Target, a DUF2019 domain-containing protein from Bacillota: MNKDMIELIEEFIENAIIHGKATYDGDYKRGNKAGDKLFEICQMMKENIGLAQNMLDILLCNDEPNVKIWACSIALDMGYKVIEVEKMLRKLSEMPEIGILGFDAKMILETMDKL

Starting binder, a 126-residue nanobody: DVQLVESGGGLVQAGGSLRVSCAASGRTSSILGMGWFRQAPGKEREFVAAIIWSSGSTYYADSVKGRFTISRDSAKNTVYLQMNSLKPEDTAVYYCAAILPRPIVFAGYERSYDYWGQGTQVTVSS

Predicted structure:
Amino acid sequence: MNKDMIELIEEFIENAIIHGKATYDGDYKRGNKAGDKLFEICQMMKENIGLAQNMLDILLCNDEPNVKIWACSIALDMGYKVIEVEKMLRKLSEMPEIGILGFDAKMILETMDKL
Amino acid sequence: DVQLVESGGGLVQAGGSLRVSCAASGRTSSILGMGWFRQAPGKEREFVAAIIWSSGSTYYADSVKGRFTISRDSAKNTVYLQMNSLKPEDTAVYYCAAILPRPIVFAGYERSYDYWGQGTQVTVSS
């Protein structure tokens, strides 16, 4: 794992946790800013499929629901580990303790059925 | 394209109720979900509530939970926000927004929403 990939993974995790907490706390300015950074990282991942898959292999194993949901969303966007990711999202969508992130998992699953 | 038009805003006393509506037109069959946001003077726009169009599943910001209800009428392509027990801090312009199917979707993240209405003013007097 090279140093550039490590830095992107760390930045991804940091911003995913910030986004999840900010959404839960109602701090939508901070949440939107974190979401924008994650979207930027997502665009870089789409431009380098090998890097993206190596990052997702690590990110999908993260215990934070906020990281897992973002990673699942990107994996589906790229057609990577679709069956496994769908299973993860269904489990997350049934967890009331993660609040809006469970609702987001439901929306991501619904978008899959329409794509 | 989807057009969203809010209506039903107005002036109401604290403790009162008001219902705002958002009528969707155009390519409405593709809508994944709809949400309500609000923006008070001098503040950032904030998430209020969202609904998944097909299932009717809903979610609410903590500040409105138990007081506000989001609902839909699929036949009219309309979403509603019933606001009960209104407080002066609920004073804001309320915006309706729609999400089309897309890979990265988060109800509280403004950039997930593809279409926005013009807003309707809700004013709660003390």

Residues are numbered sequentially along each chain. The target site was mostly helical. The binder's CDR3 lay across target His19, Asp36, Phe39, Trp70, Asp104 and Thr111, CDR2 covered target Ile100, Phe103 and Met107, and the framework reached target Tyr28 and Lys29.

All structures and outcomes here were computed, and no affinity was measured. Each variant was compared with the parent, the best design up to that point.

## Variant 1: Glu110Arg

With Glu110Arg in CDR3, the complex was predicted to be much more loosely bound. The binder's glutamate had only grazed target Asn32, yet the arginine variant could not be placed reliably. Charge reversal may have been responsible, but so marginal a contact did not explain the loss. The starting design remained the parent.

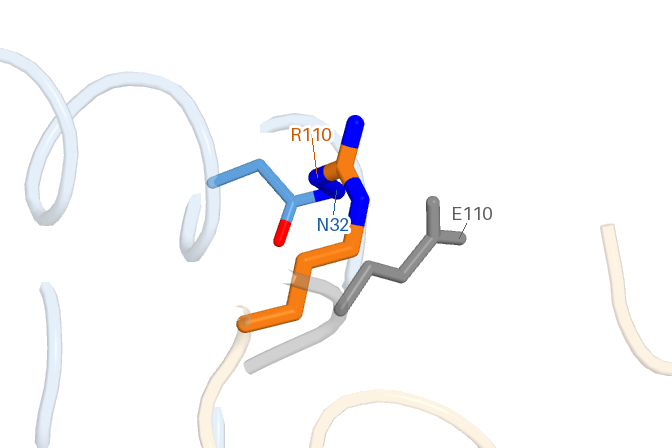
Glu110Arg beside target Asn32, with the old side chain in gray, the new one in orange and target residues in blue. Dashes in these pictures mark polar contacts in a single prediction; the description keeps to bonds found in a majority of the models.

## Variant 2: Ile104Val

In this binder, Ile104Val in CDR3 did not appreciably alter predicted binding. Isoleucine had rested against target Phe39, Cys42, Trp70 and Ser73. Valine, one carbon smaller, kept only the two aromatic partners, suggesting that these mattered most. The mutation was not retained.

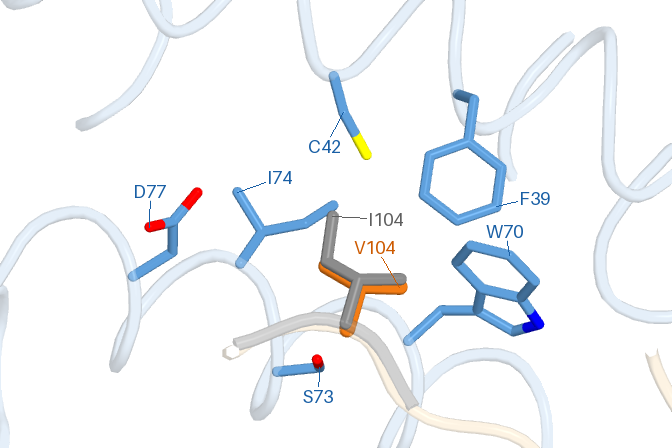
Ile104Val with target Phe39, Cys42, Trp70, Ser73, Ile74 and Asp77.

## Variant 3: Phe106Trp

The Phe106Trp variant lost predicted affinity. This CDR3 phenylalanine had sat among target His19, Ile69, Trp70 and Asp104, whereas tryptophan met only the last two. The larger ring probably could not seat itself in the same space, and the parent was kept.

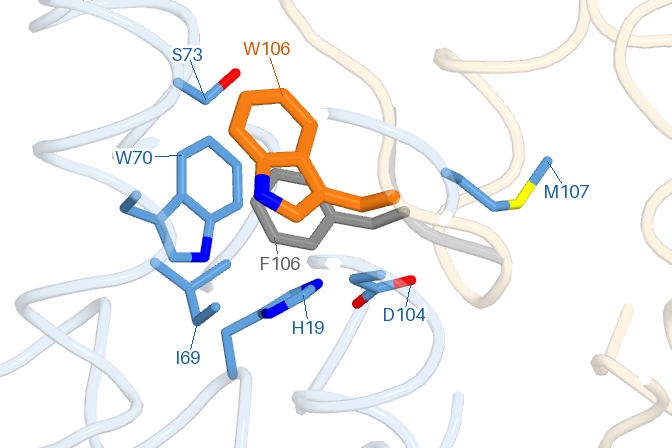
Phe106Trp with target His19, Ile69, Trp70, Ser73, Asp104 and Met107.

## Variant 4: Arg102Lys

With Arg102Lys in CDR3, the modelled complex seemed more tightly bound. Both residues hydrogen-bonded to target Thr111 through their backbone. The new contacts lay elsewhere, between binder Val105 and target Ile108 and between binder Arg111 and target Phe39. Lysine preserved the positive charge with a smaller end group, which may have let the loop settle closer. This variant became the parent.

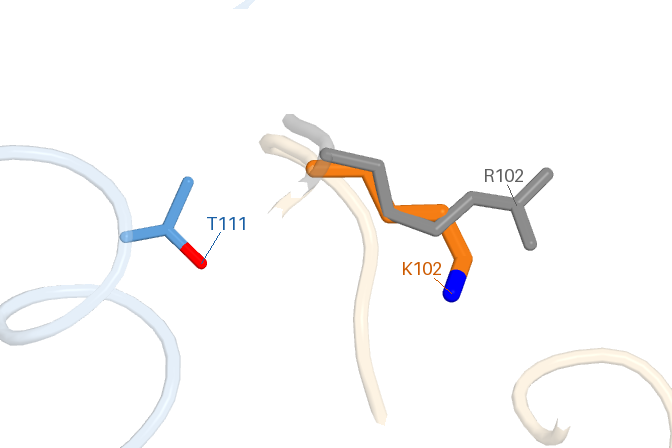
Arg102Lys beside target Thr111.

## Variant 5: Phe106Val

Phe106Val sharply reduced predicted binding. Phenylalanine had bridged target His19, Ile69, Trp70 and Asp104, and with valine no dependable binding arrangement emerged. A short, branched side chain presumably could not fill the space left by the ring. The mutation was dropped.

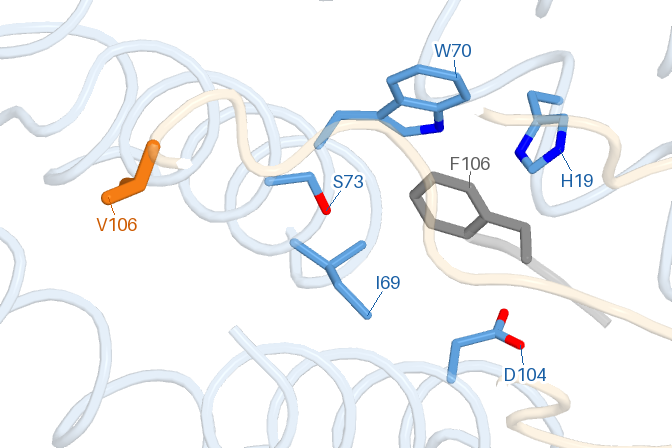
Phe106Val, overlaid on the parent's pose, with target His19, Ile69, Trp70, Ser73 and Asp104.

## Variant 6: Phe106Met

The Phe106Met variant lost much of its computed affinity and was discarded. Methionine held no lasting contact with the target, and binder Arg111 came away from target Phe39. A flexible hydrophobic chain apparently could not replace a rigid, flat ring against target His19 and Trp70.

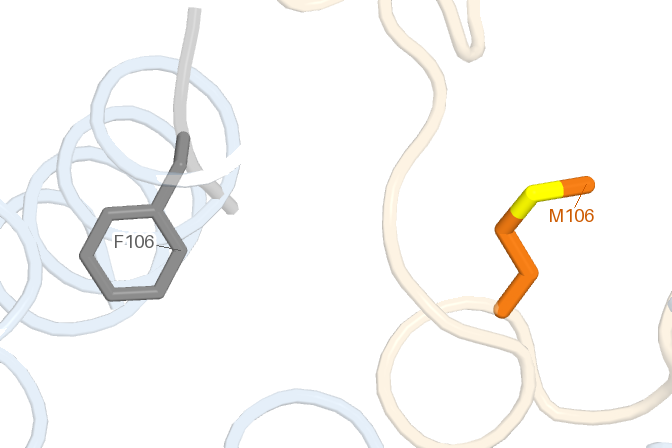
Phe106Met, with the parent overlaid on the new pose and no target residue near enough to draw.

## Variant 7: Phe106Gln

With Phe106Gln, the complex was predicted to be far more loosely bound. Glutamine still reached target His19, Trp70 and Asp104, but not Ile69. Binder Leu32 gained target Thr111, while binder Tyr109 lost its hydrogen bond to the backbone of target Asp36, binder Glu110 its backbone bond to target Asn32, and binder Arg111 its contact with target Phe39. The polar amide seemed a poor substitute for the ring, with effects along the loop. The parent stood.

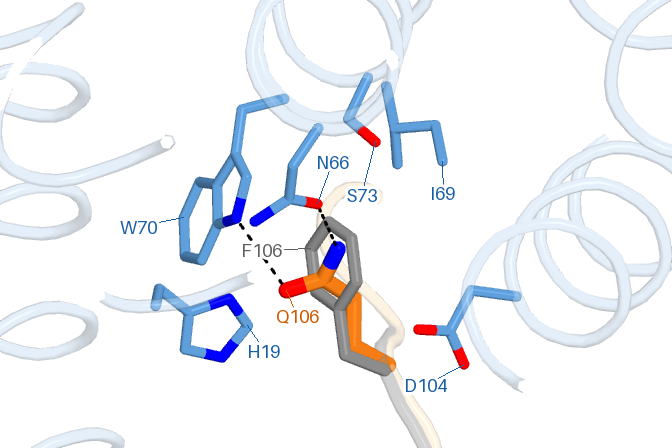
Phe106Gln with target His19, Asn66, Ile69, Trp70, Ser73 and Asp104.

## Variant 8: Phe106Leu

In this binder, Phe106Leu greatly weakened modelled binding and was not kept. The binder shifted, leaving leucine against target Ile74 and Asp77, away from all of phenylalanine's partners. Binder Glu110 also lost its backbone hydrogen bond to target Asn32. Hydrophobicity alone appeared insufficient to hold this position in place.

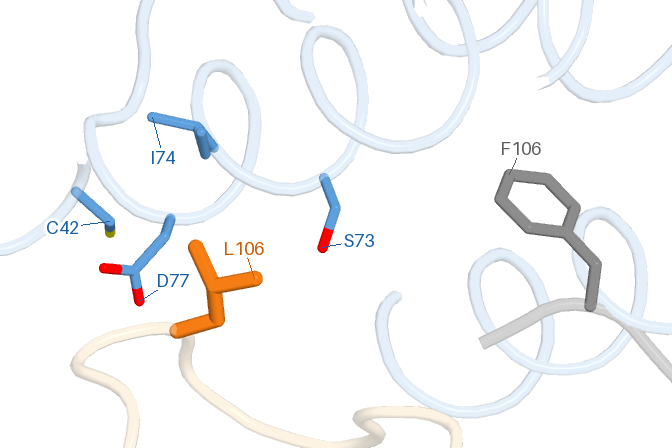
Phe106Leu, with the parent overlaid on the new pose, beside target Cys42, Ser73, Ile74 and Asp77.

## Variant 9: Ala107Met

The Ala107Met variant lost predicted affinity. In CDR3, alanine had touched target Ile100 and Phe103 and made a backbone hydrogen bond to target Asp104. Methionine kept the latter two interactions but exchanged target Ile100 for target Met107. Binder Ile99 lost target Met107, binder Val105 lost target Ile108, and binder Leu32 moved from target Glu110 to Thr111. The longer side chain probably displaced its neighbours, and alanine stayed.

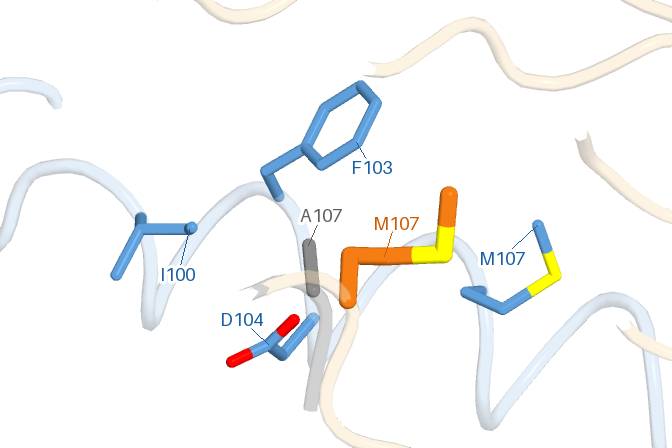
Ala107Met with target Ile100, Phe103, Asp104 and Met107.

## Variant 10: Gly108Ala

With Gly108Ala in CDR3, the computed complex seemed more tightly bound. Glycine had scarcely reached target Ile100, whereas alanine rested on target Tyr28. The added methyl group supplied a small nonpolar contact and may also have stiffened the loop. This variant, carrying Arg102Lys as well, became the parent.

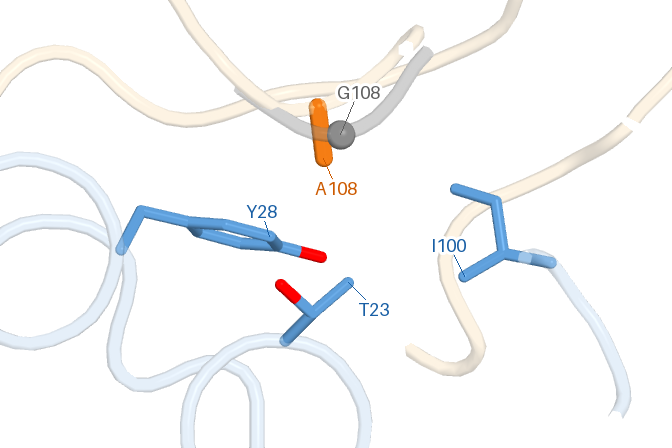
Gly108Ala with target Thr23, Tyr28 and Ile100.

## Variant 11: Tyr109Trp

Tyr109Trp in CDR3 severely reduced predicted binding. Tyrosine had lain against target Asn32, Gly35, Asp36 and Trp70, hydrogen-bonding to Asp36 and to the backbone of Gly35 and Asp36. The tryptophan variant could not be positioned with confidence, possibly because its double ring was too bulky so close to the helix. It was discarded.

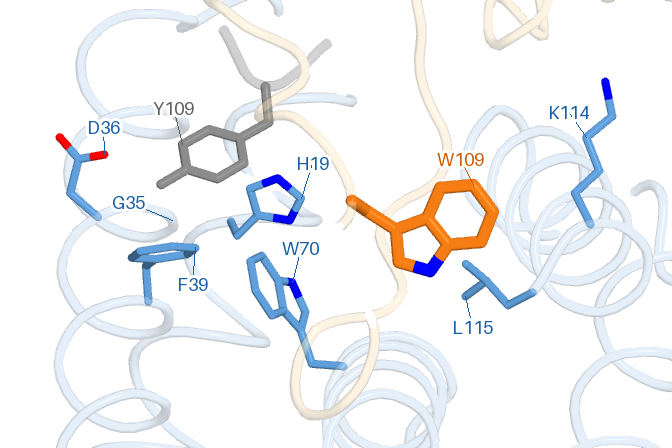
Tyr109Trp, overlaid on the parent's pose, with target His19, Gly35, Asp36, Phe39, Trp70, Lys114 and Leu115.

## Variant 12: Pro101Leu

The Pro101Leu variant roughly kept its predicted affinity. Leucine touched target Thr111 and Lys114, as the CDR3 proline had. Binder Ile104 gained target Ile74 and Asp77, while binder Pro103 lost its backbone hydrogen bond to target Ser73. These changes may have offset each other, and the parent was unchanged.

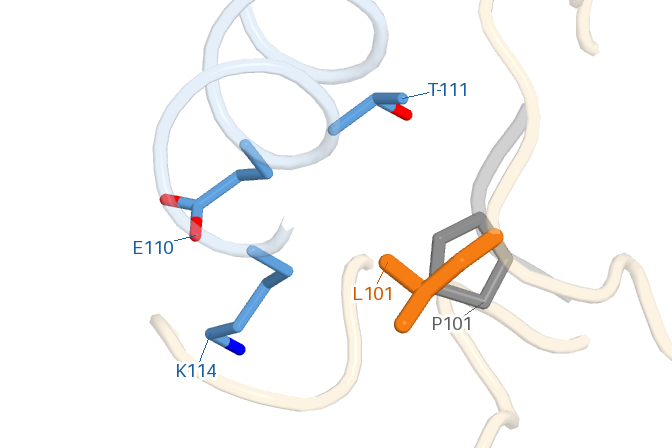
Pro101Leu with target Glu110, Thr111 and Lys114.

## Variant 13: Tyr109Ser

With Tyr109Ser, the modelled complex seemed about as tightly bound, and the parent was kept. Serine maintained none of tyrosine's contacts. Binder Phe47 and Ala108 also stopped packing against target Tyr28, and binder Val105 left target Ile108. New hydrogen bonds in the framework, from binder Glu44 to the backbone of target Lys29 and from the backbone of binder Phe47 to target Tyr28, may have compensated. Excess bulk at this position thus appeared costlier than losing the ring.

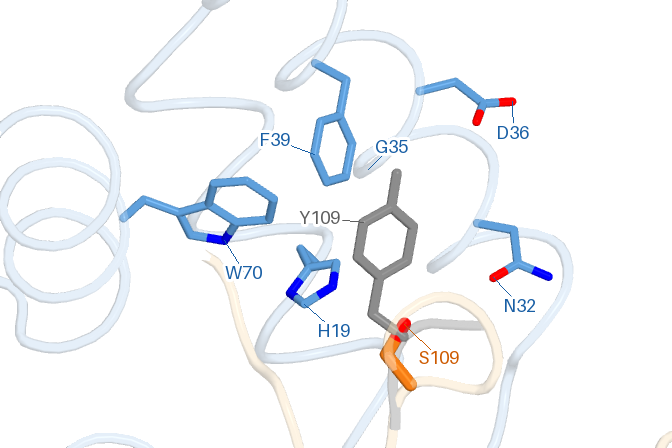
Tyr109Ser with target His19, Asn32, Gly35, Asp36, Phe39 and Trp70.

## Variant 14: Tyr59Trp

In this binder, Tyr59Trp in CDR2 left predicted binding essentially unaltered. Tryptophan covered target Gly99, Ile100 and Phe103 as tyrosine had, but lacked its hydrogen bond to the backbone of Ile100. Aromatic packing seemed to matter more here than that bond. The mutation was not carried forward.

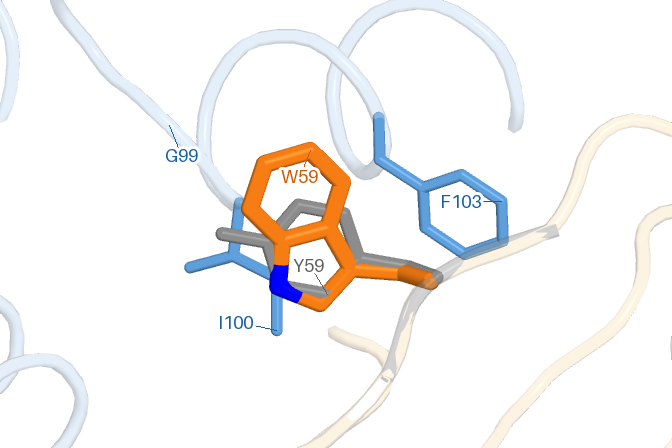
Tyr59Trp with target Gly99, Ile100 and Phe103.

## Variant 15: Ile52Phe

The Ile52Phe variant lost a large part of its predicted affinity and was rejected. This CDR2 isoleucine had fitted against target Phe103, Lys106, Met107 and Glu110, and phenylalanine missed the last of these. Although binder Leu32 gained target Lys114, binder Pro103, Ile104 and Val105 lost target Leu76, Ser73 and Ile108, respectively. The larger ring may have tilted the binder enough to loosen CDR3.

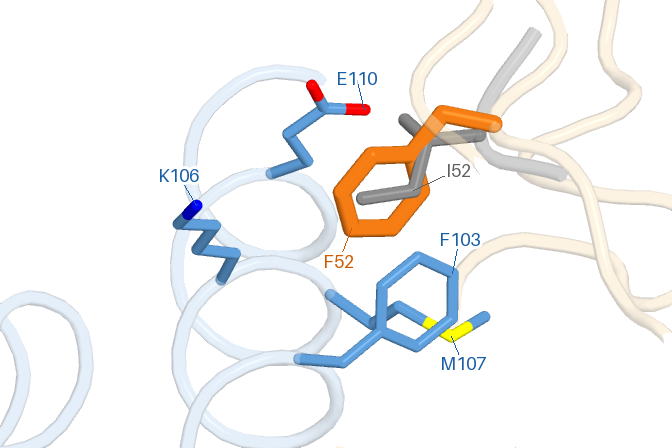
Ile52Phe with target Phe103, Lys106, Met107 and Glu110.

## Final design

The best design combined Arg102Lys and Gly108Ala. Its interface was modelled with confidence, and it was predicted to bind far better than the starting binder.

Final sequence: DVQLVESGGGLVQAGGSLRVSCAASGRTSSILGMGWFRQAPGKEREFVAAIIWSSGSTYYADSVKGRFTISRDSAKNTVYLQMNSLKPEDTAVYYCAAILPKPIVFAAYERSYDYWGQGTQVTVSS

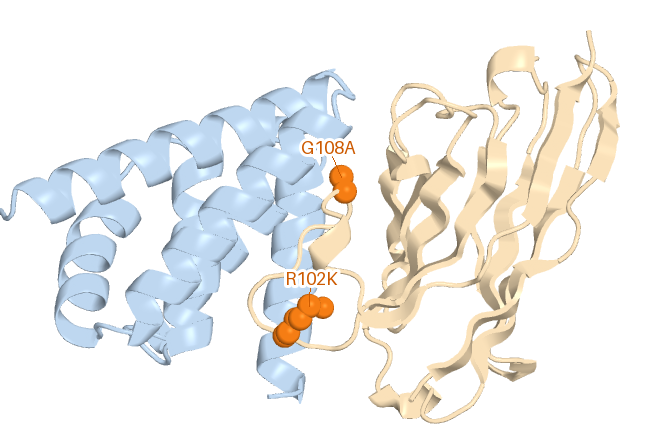
The final complex, with the target in pale blue, the binder in pale orange and the side chains that differ from the start as orange spheres.

The predictions favored an interface anchored by binder Phe106 among target His19, Ile69, Trp70 and Asp104. Every replacement tested was unfavorable, the non-aromatic ones most severely. They also favored compact side chains beside it: alanine at binder position 107 against target Phe103, and alanine over glycine at 108 against target Tyr28. Lysine was preferred to arginine at binder position 102, and isoleucine to phenylalanine at 52.

Other binder positions allowed more latitude, accepting isoleucine or valine at 104, proline or leucine at 101, and tyrosine or tryptophan at 59. Binder Tyr109, despite its hydrogen bonds, could give way to serine. The changes to avoid, according to these predictions, were replacing binder Phe106, adding bulk at binder positions 52, 107 or 109, and exchanging binder Glu110 for arginine.